# Antibody Fv variants against a Hymenobacteraceae carrier domain-containing protein

The target is a carrier domain-containing protein from Hymenobacteraceae.

Target sequence: MHSYTNRLRYDVACLISDLKHIETFQLLRKPQLEQHGLELLDVVDIILEVEKKYGVEITDDLPVFTIHDFAHIIEVQSLRQAS

Starting Fv, with each chain numbered sequentially: VH: QVQLQQSGAELVKPGASVKLSCKASGYTFDFFYMYWVKQRPGQGLEWIGEILYEDGDINFNEKFKSKATLTVDKSSSTAYMQLSSLTSEDSAVYYCTRDDGKDYWGQGTLVTVSA VL: DIQMTQSPASLSVSVGETVTITCRASENVGLELAWYQQKQGKSPQLLVYAVNFLEDGVPSRFSGSGSGTQYSLKINSLQSEDFGSYYCQHASKFPYTFGGGTKLEIK

Modelled complex:
Amino acid sequence: MHSYTNRLRYDVACLISDLKHIETFQLLRKPQLEQHGLELLDVVDIILEVEKKYGVEITDDLPVFTIHDFAHIIEVQSLRQAS
Amino acid sequence: QVQLQQSGAELVKPGASVKLSCKASGYTFDFFYMYWVKQRPGQGLEWIGEILYEDGDINFNEKFKSKATLTVDKSSSTAYMQLSSLTSEDSAVYYCTRDDGKDYWGQGTLVTVSA
Amino acid sequence: DIQMTQSPASLSVSVGETVTITCRASENVGLELAWYQQKQGKSPQLLVYAVNFLEDGVPSRFSGSGSGTQYSLKINSLQSEDFGSYYCQHASKFPYTFGGGTKLEIK
């Protein structure tokens, strides 16, 4: 049974895994980015790659503490662009 | 490759309970929900609920909250659904299903409630 | 609960025809709209997710569209293996619900 939010979390975990060399399943197990030793500059790198891949804009006022935060932003902003 | 193997068909009397199983084989990951879906003969699909293998977190369709009990056994990678106080309305095929980036469905378990 | 109203309930068509199946949601489901195919005696299989993305292995003659509360599945140049039942499904909020289904039969 399908949930697009669940696939987005998996896709974001894969993206971060490729970018920061953290195992995908570790990211899914511990979705808070802080738990993986990621610092502010690492999070900025992730933001830029997410914006590039999904064509979204992640402004400074949006929470980006977890993989779920990224998935939510992608879904909400992709909805604004869909019609 | 993940495969979902469900338990065999059940023929049961009204008022009884039945426990259905769904064993995941191949590579499985505890961080994905297992979903349960009901299909009555010649009718559509109904979402019953979902359970997360890792911590047993459950979300129900409120319609089924008093009918179904969802559990997991992480050591055997098996999810269970117990249906209680069976009536003819519970006669259906029951599927387990998950999505981890690819869609997987069990083969279904036929439950027939007959006096 | 979000009600998913699917039409038509059944359709008789010939191989090579183009078919459109519609799904109306009682409230906005955004991108959380999927389409399933179920062949006789088989489990459902995901065809389309997030309105218009094809699941791997699904032929390009299938396409999804829509937004808000109105969604469609289109099958161009119908093939003999496409007969069966089709369901829309949302995952916008609990409970997730399916459309009533469309049975696609050979004419």
């Amino acid at each position: 049974m399908h949930s697009y939010t669940n696939r987005l979390r998996y896709d974001v975990a894969c993206l971060i895994s490729d970018l920061k060399h953290i195992e995908t399943f570790q990211l899914l197990r511990k979705p808070q980015l802080e738990q993986h030793g990621l610092e502010l500059l690492d999070v900025v790198d992730i933001i830029l790659e997410v914006e590039k891949k999904y064509g979204v804009e992640i402004t400074d006022d949006l929470p980006v503490f977890t993989i779920h935060d990224f998935a939510h932003i992608i879904e909400v902003q992709s909805l604004r662009q869909a019609s | 490759q993940v495969q979902l193997q469900q338990s065999g068909a059940e023929l049961v009397k009204p008022g009884a309970s039945v426990k259905l199983s769904c064993k995941a084989s191949g590579y499985t990951f505890d961080f994905f929900y297992m979903y349960w879906v009901k299909q009555r003969p010649g009718q559509g699909l109904e979402w019953i609920g979902e359970i997360l293998y890792e911590d047993g977190d459950i979300n129900f369709n409120e319609k089924f909250k008093s009918k179904a009990t969802l559990t997991v056994d992480k050591s055997s990678s098996t999810a269970y659904m117990q249906l209680s106080s069976l009536t003819s309305e519970d006669s259906a095929v029951y599927y387990c299903t998950r999505d981890d980036g690819k869609d997987y469905w069990g083969q279904g378990t036929l439950v027939t409630v007959s006096a | 609960d979000i009600q998913m109203t699917q039409s038509p309930a059944s359709l008789s068509v010939s191989v090579g025809e183009t078919v459109t199946i519609t799904c109306r949601a009682s409230e906005n489901v955004g991108l959380e709209l999927a389409w399933y195919q179920q062949k006789q005696g088989k489990s459902p299989q995901l065809l389309v997710y997030a309105v218009n993305f094809l699941e791997d292995g699904v032929p390009s003659r299938f396409s999804g569209s829509g937004s808000g509360t109105q969604y469609s599945l289109k099958i161009n140049s119908l093939q003999s293996e496409d007969f069966g039942s089709y369901y829309c499904q949302h995952a916008s909020k609990f409970p997730y619900t399916f459309g009533g289904g469309t049975k696609l039969e050979i004419k």

All structures, and all judgments of whether a mutation helps, harms or preserves binding, are computed rather than measured.

## Variant 1

Against the starting design, the first template, the variant with VH F29Y and F31A and VL Y49N and E55T loses heavily on predicted affinity. It yields no reliable pose. In the template, VH Phe31 (CDR-H1) packs against target Leu28 and Arg29, while VH Phe29 makes no steady contact. VL Tyr49 (framework) lies against target His2, Tyr4 and Arg7, and VL Glu55 (CDR-L2) pairs with Arg7. Removing these rings and the salt bridge together probably costs too much.

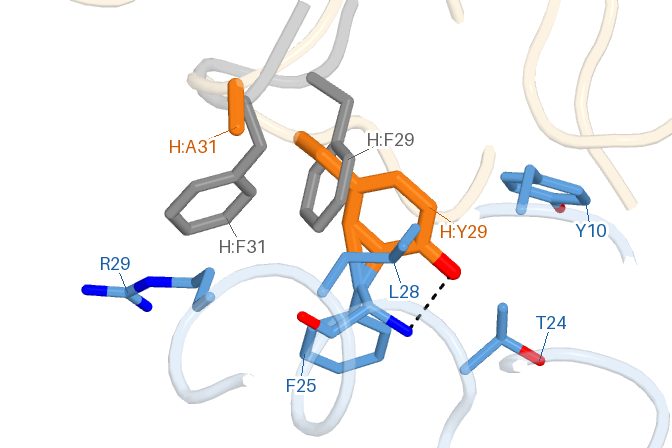
VH F31A and F29Y near target Phe25, Leu28 and Arg29, with old side chains gray, new ones orange and target residues blue. Throughout, dashed lines are the polar contacts of just the one model drawn; the description keeps to bonds found in a majority of the models.

## Variant 2

If the template acquires VH T28D and VL F53K, the complex is predicted to be more stable. In CDR-H1, VH Asp28 rests against target Phe25, where threonine had no steady contact. VL residue 53 (CDR-L2) only grazes target Tyr4 as either phenylalanine or lysine. Neither mutation can be credited alone, and both enter the template.

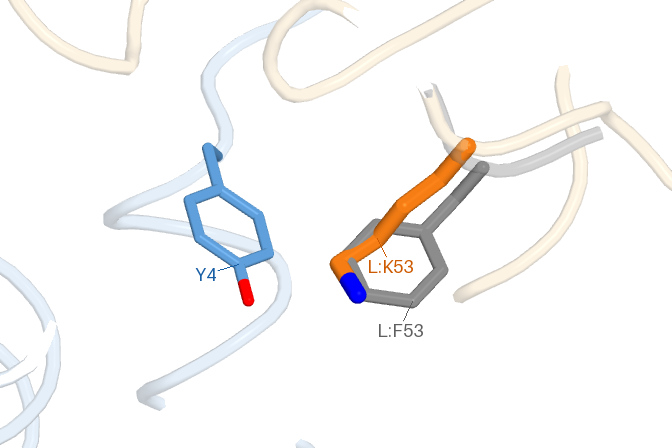
VL F53K beside target Tyr4.

## Variant 3

The expected effect of VH D28G and D99Q with VL L31M and Y96L is much weaker binding. No dependable pose emerges. Glutamine cannot supply the charge with which VH Asp99 (CDR-H3) pairs with target Arg7, a plausible cause. The other mutations also alter packing residues: VH Asp28 against target Phe25, VL Leu31 (CDR-L1) against Tyr4, Glu75 and Leu79, and VL Tyr96 (CDR-L3) against Met1.

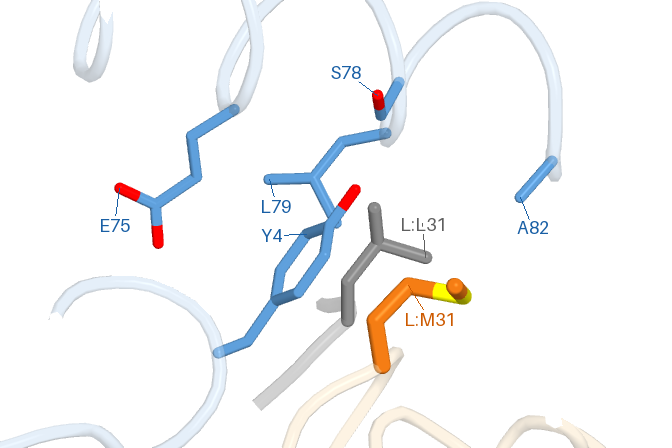
VL L31M among target Tyr4, Glu75, Ser78 and Leu79.

## Variant 4

Against the template, the VH F31Y and K102R variant roughly ties on predicted affinity. VH Tyr31 keeps the phenylalanine's contacts with target Phe25 and Leu28 but not Arg29, which also loses its salt bridge to VH Glu54. VH residue 102 (CDR-H3) remains positive and only brushes target Arg7. The lost contacts have no evident net cost, and the template stands.

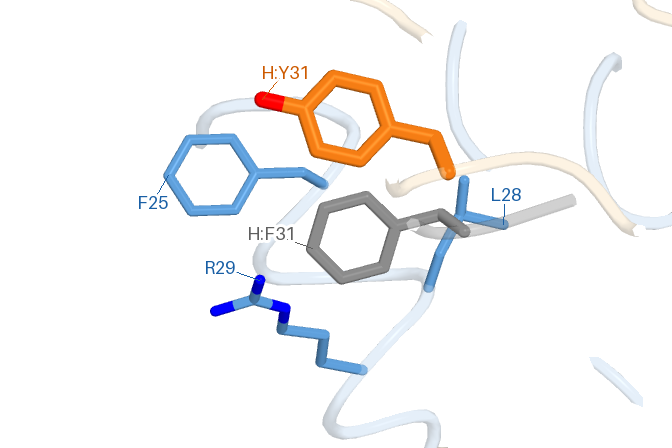
VH F31Y near target Phe25, Leu28 and Arg29.

## Variant 5

With VH D100R and VL Y96F, the modelled complex is far less stable. VH Asp100 (CDR-H3) only skims target Tyr10, whereas arginine reaches Asn6. VL Phe96 still meets target Met1, but VH Thr97 and VL Phe98 lose it as VL Ala91 gains it, and the VH Glu54 salt bridge disappears. The bulkier residue at VH 100 may disturb the packing around Met1.

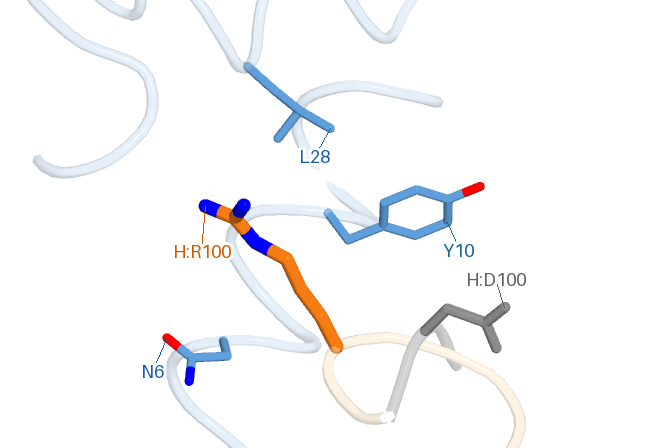
VH D100R near target Asn6, Tyr10 and Leu28.

## Variant 6

The predicted effect of VH D28T and F31Y with VL A91S and Y96W is stronger binding. VH residue 28 reverts to threonine and releases target Phe25. VH Tyr31 also leaves Phe25, but keeps Leu28 and Arg29 and now hydrogen-bonds to the latter.

In CDR-L3, VL Ser91 touches target Ser3 as alanine did, and the larger ring of VL Trp96 covers Ser3 as well as Met1. VL Lys53 settles against target Tyr4. Since F31Y also appears in the tied variant 4, the CDR-L3 mutations may contribute, though neither is isolated. This variant becomes the template.

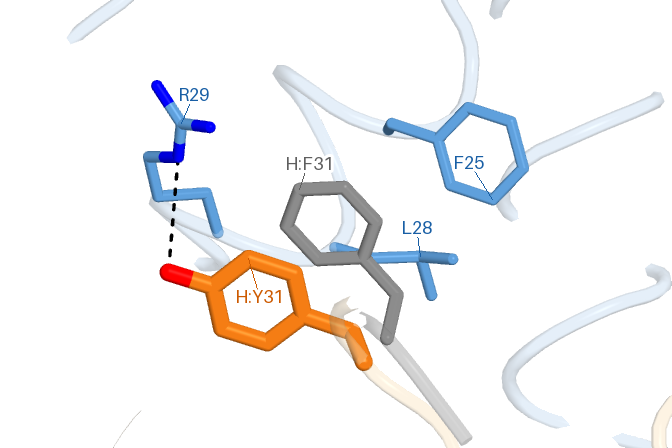
VH F31Y beside target Phe25, Leu28 and Arg29.

## Variant 7

Compared with the template, the VH D99N and VL W96Y variant loses on computed affinity. VH Asp99 hydrogen-bonds to target His2 and forms a salt bridge with Arg7, while neutral asparagine does neither. VL Tyr96 retains the contacts with target Met1 and Ser3, and VL Ser91 gains a hydrogen bond to the His2 backbone. The lost charge is the likelier cause, although the smaller ring may add to it.

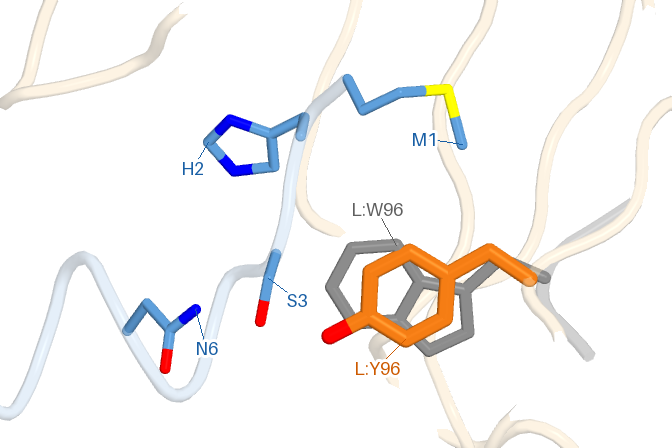
VL W96Y near target Met1, His2, Ser3 and Asn6.

## Variant 8

Given VL E32N and W96Y, the complex is expected to be much less stable. VL Glu32 (CDR-L1) hydrogen-bonds to the backbone of target Tyr4 and Thr5 and to the Thr5 side chain, despite the nearby negative Glu75. A carboxylate suits the exposed backbone amides at the start of a helix. The shorter asparagine keeps only the packing against Tyr4, and VL Tyr49 and Lys53 lose that ring. New contacts, including a hydrogen bond from VL Tyr96 to target Ser3, apparently cannot compensate.

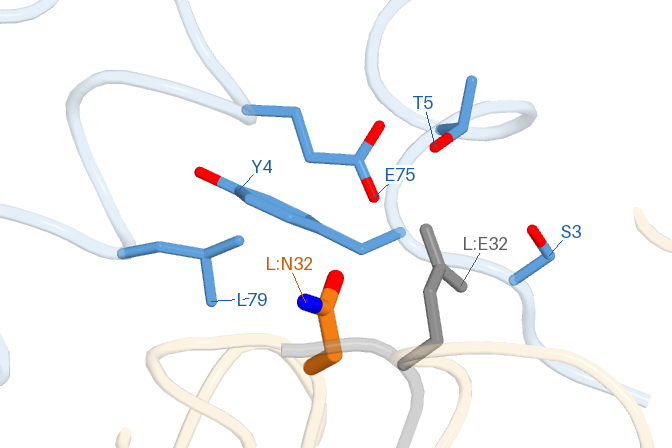
VL E32N near target Tyr4, Thr5 and Glu75.

## Variant 9

VH Y35W and D100F are predicted to make binding much weaker. VH Tyr35 (CDR-H1) packs against target Met1 and hydrogen-bonds to Asn6, whereas tryptophan holds neither. VH Phe100 gains packing against target Asn6 and Tyr10, but the pose shifts, and VH Tyr31, Phe32 and Trp47 all give up interactions. The two larger side chains probably crowd the site.

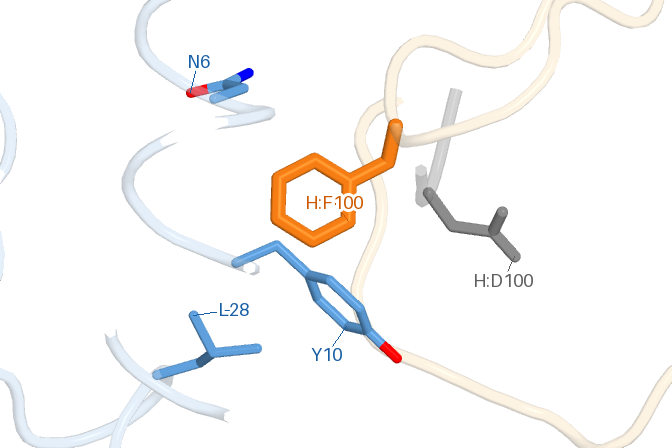
VH D100F near target Asn6, Tyr10 and Leu28.

## Variant 10

Against the template, the variant with VH D99V and D103F and VL L31A and E32N loses badly on predicted affinity. It cannot be placed with confidence. The mutations remove the carboxylates that engage target Arg7 and Thr5, and shorten VL Leu31, which packed against Tyr4, Ser78 and Leu79. They also put a ring at VH 103 (CDR-H3), on the fringe of target Met1. Their separate effects are unresolved.

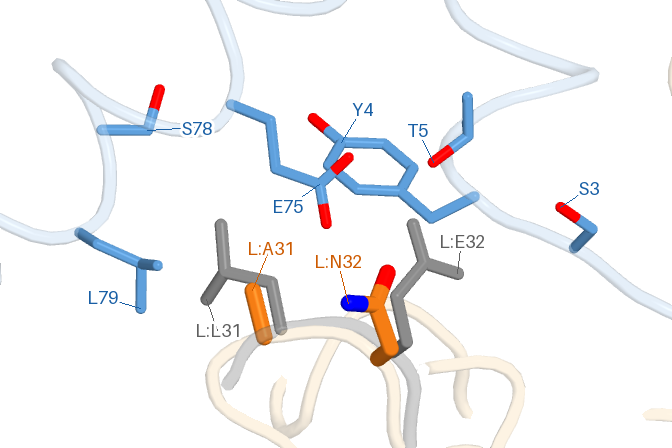
VL E32N and L31A near target Tyr4, Thr5, Ser78 and Leu79, with the variant laid onto the template's pose.

## Variant 11

If the template acquires VH D30L and R98F, the modelled complex is about as stable as before. VH residue 30 (CDR-H1) has no steady target contact in either form, and VH residue 98 (CDR-H3) stays at the edge of target Met1. Hydrophobic groups seem to add little where they find nothing to pack against. Neither mutation is kept.

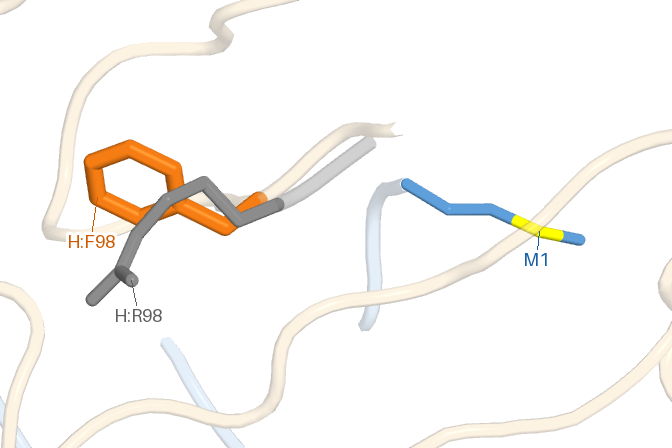
VH R98F near target Met1.

## Variant 12

The expected effect of VH D99N and VL E32L is far weaker binding. No credible pose is found. Asparagine lacks the charge to pair with target Arg7, and the leucine side chain cannot hydrogen-bond to Tyr4 or Thr5. The outcome is worse than in variant 7, which shares D99N, suggesting a substantial role for VL Glu32.

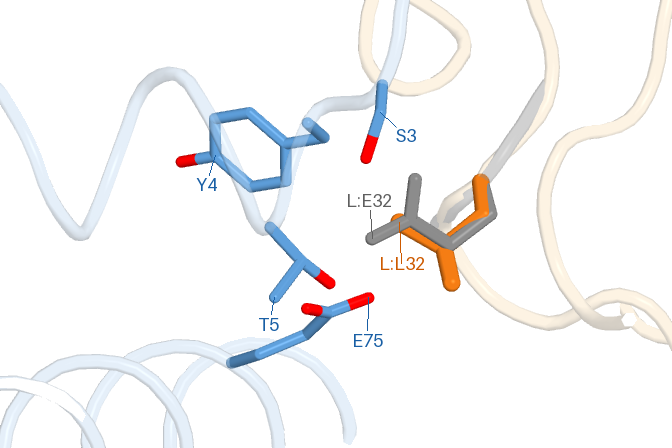
VL E32L near target Tyr4, Thr5 and Glu75, with the variant laid onto the template's pose.

## Variant 13

Relative to the template, the VH G101A and VL Y49W variant loses by a wide margin on computed affinity. VL Trp49 touches target His2, Tyr4 and Arg7, as tyrosine did. VH Ala101 (CDR-H3) packs against target Tyr10, where glycine only grazed Arg7. VL Lys53 loses target Tyr4 and VL Glu32 loses Glu75, but the contacts do not explain so large a drop. Loop strain or crowding is possible.

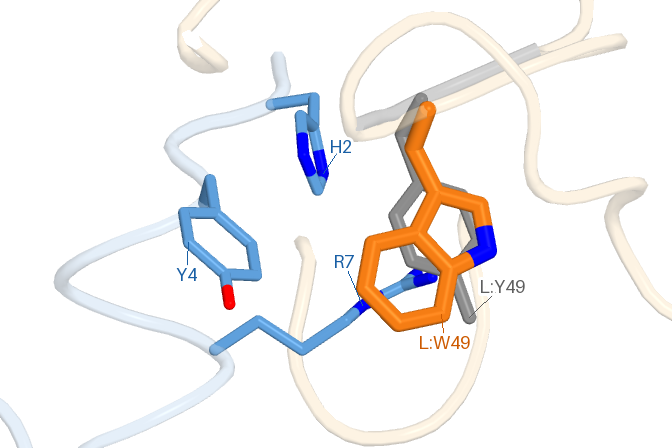
VL Y49W beside target His2, Tyr4 and Arg7.

## Variant 14

With VH T97I and D103H and VL E32Y and W96I, the complex is predicted to be far less stable. The Fv adopts a different pose. VH Ile97 (CDR-H3) lacks the threonine's packing and backbone hydrogen bond at target Met1, and VH His103 and VL Ile96 also leave that residue. VL Tyr32 trades target Tyr4 and Thr5 for Gln26 and His36. Losing several anchors together probably dislodges the original arrangement.

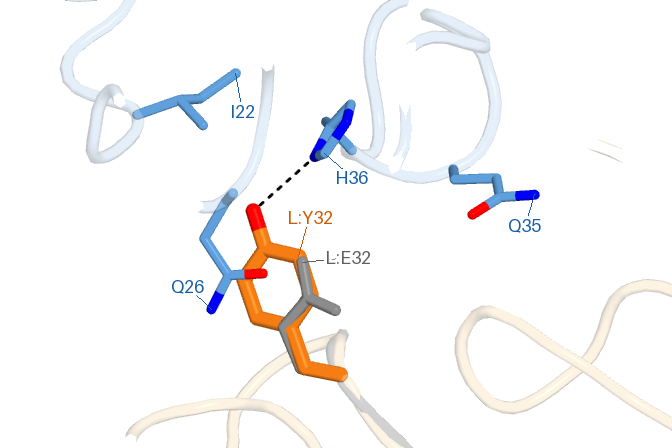
VL E32Y near target Gln26 and His36, with the template laid onto the new pose.

## Variant 15

The computed effect of VH Y33F and VL E32N is much weaker binding. VH residue 33 (CDR-H1) makes no steady target contact before or after. VL Asn32 hydrogen-bonds to target Glu75 but abandons Tyr4 and Thr5, and VL Lys53 loses Tyr4. This is the clearest hint that the bonds made by VL Glu32 outweigh its repulsion from Glu75.

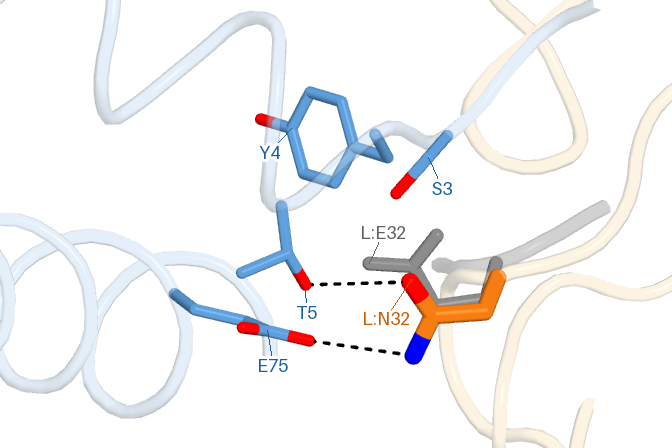
VL E32N near target Tyr4, Thr5 and Glu75.

## Variant 16

Against the template, the variant with VH F32W and G101A and VL A34I and Q89R loses heavily on predicted affinity. Its pose is unresolved. Every mutation adds bulk: at VH Phe32 (CDR-H1), which packs against target Tyr10 and Leu28, at VH Gly101 near Arg7, and at VL Ala34 (CDR-L1) near His2. VL Gln89 (CDR-L3) touches target Met1 and hydrogen-bonds to the His2 backbone, in a space that may not accept arginine.

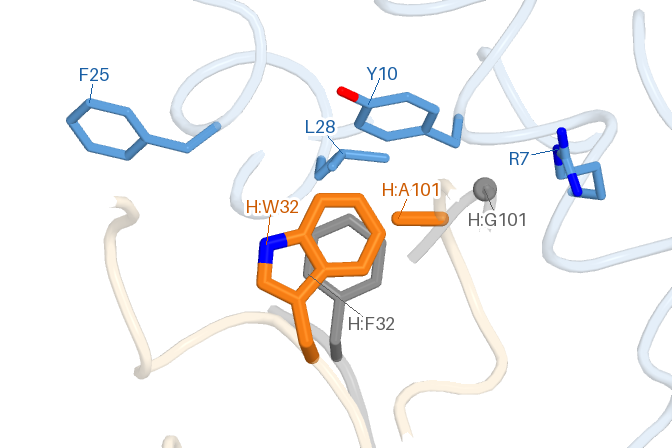
VH F32W and G101A near target Arg7, Tyr10, Phe25 and Leu28.

## Variant 17

Assuming the template acquires VH F32M and D103E, the complex is predicted to be more stable. VH Met32 keeps target Tyr10 but releases Leu28. The longer VH Glu103 packs against target Met1, which aspartate only brushed. Framework residues VH Val37 and VL Tyr36 also close on Met1, the latter hydrogen-bonding to its backbone.

Meanwhile, VH Thr97 and Asp99 lose their hydrogen bonds to target Met1 and His2, and VL Tyr49 leaves Arg7. Tighter enclosure of Met1 may outweigh these losses. Both mutations are carried forward.

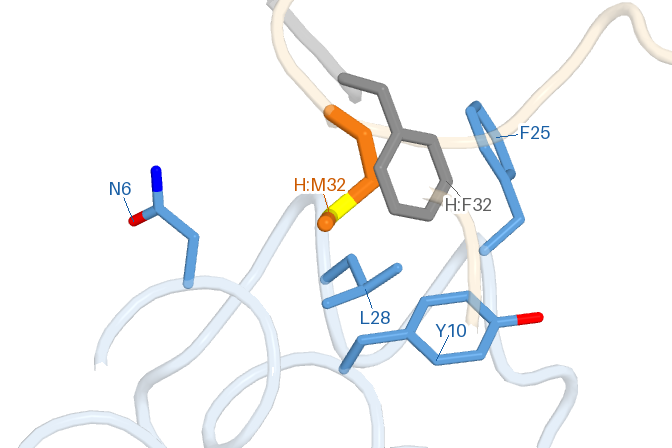
VH F32M near target Asn6, Tyr10, Phe25 and Leu28.

## Variant 18

The expected effect of VH F29V with VL E32L, A34T and Q89M is far weaker binding. No trustworthy pose results. Leucine and methionine cannot reproduce the side-chain hydrogen bonds from VL Glu32 and Gln89 to target Tyr4, Thr5 and His2, a likely cause. The variant also shrinks VH Phe29, which now rests on target Phe25, and enlarges VL Ala34 beside His2.

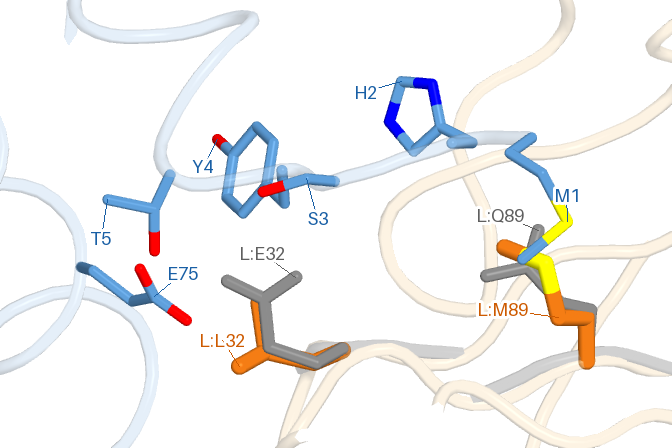
VL E32L and Q89M near target Met1, His2, Tyr4 and Thr5, with the variant laid onto the template's pose.

## Final design and target preferences

Variant 17 is the best design, with a confidently modelled interface and far better predicted binding than the start. It carries VH F31Y, F32M and D103E and VL F53K, A91S and Y96W.

Final sequence: VH: QVQLQQSGAELVKPGASVKLSCKASGYTFDYMYMYWVKQRPGQGLEWIGEILYEDGDINFNEKFKSKATLTVDKSSSTAYMQLSSLTSEDSAVYYCTRDDGKEYWGQGTLVTVSA VL: DIQMTQSPASLSVSVGETVTITCRASENVGLELAWYQQKQGKSPQLLVYAVNKLEDGVPSRFSGSGSGTQYSLKINSLQSEDFGSYYCQHSSKFPWTFGGGTKLEIK

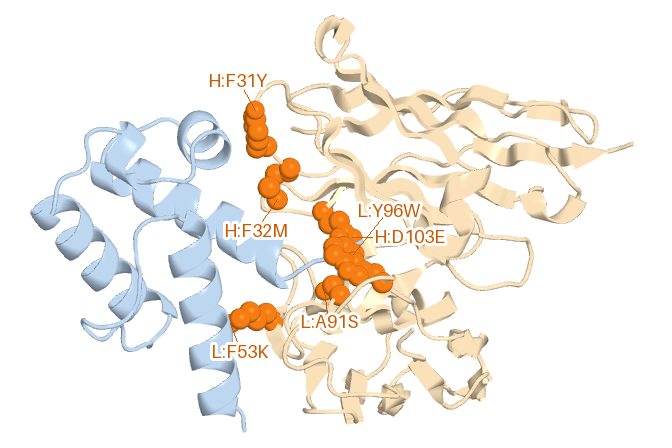
The final complex, with the target pale blue, the binder pale orange and side chains that differ from the start as orange spheres.

The predictions favor a snug pocket between VH and VL for the target's Met1–Ser3 loop. VH Tyr35, Val37, Trp47, Thr97 and Glu103 and VL Trp96 and Phe98 surround Met1, while polar VL Tyr36, Gln89 and Ser91 hydrogen-bond to the loop's backbone.

On the adjoining helix, they favor carboxylates: VL Glu32 for target Tyr4 and Thr5, and VH Asp99 and VL Glu55 for Arg7. Every variant replacing one of these fares worse, although always alongside other mutations. Aromatic or aliphatic groups suit the outer patches, with VH Phe29 and Tyr31 at the target's Phe25–Arg29 surface, VH Met32 at Tyr10, and VL Leu31 and Tyr49 at Tyr4.

The predictions disfavor neutralizing those carboxylates, even the one near target Glu75. They also disfavor variants that add bulk at VH 35, 100 or 101 or at VL 34 or 49, and show no gain from hydrophobic residues at the peripheral VH 30 and 98.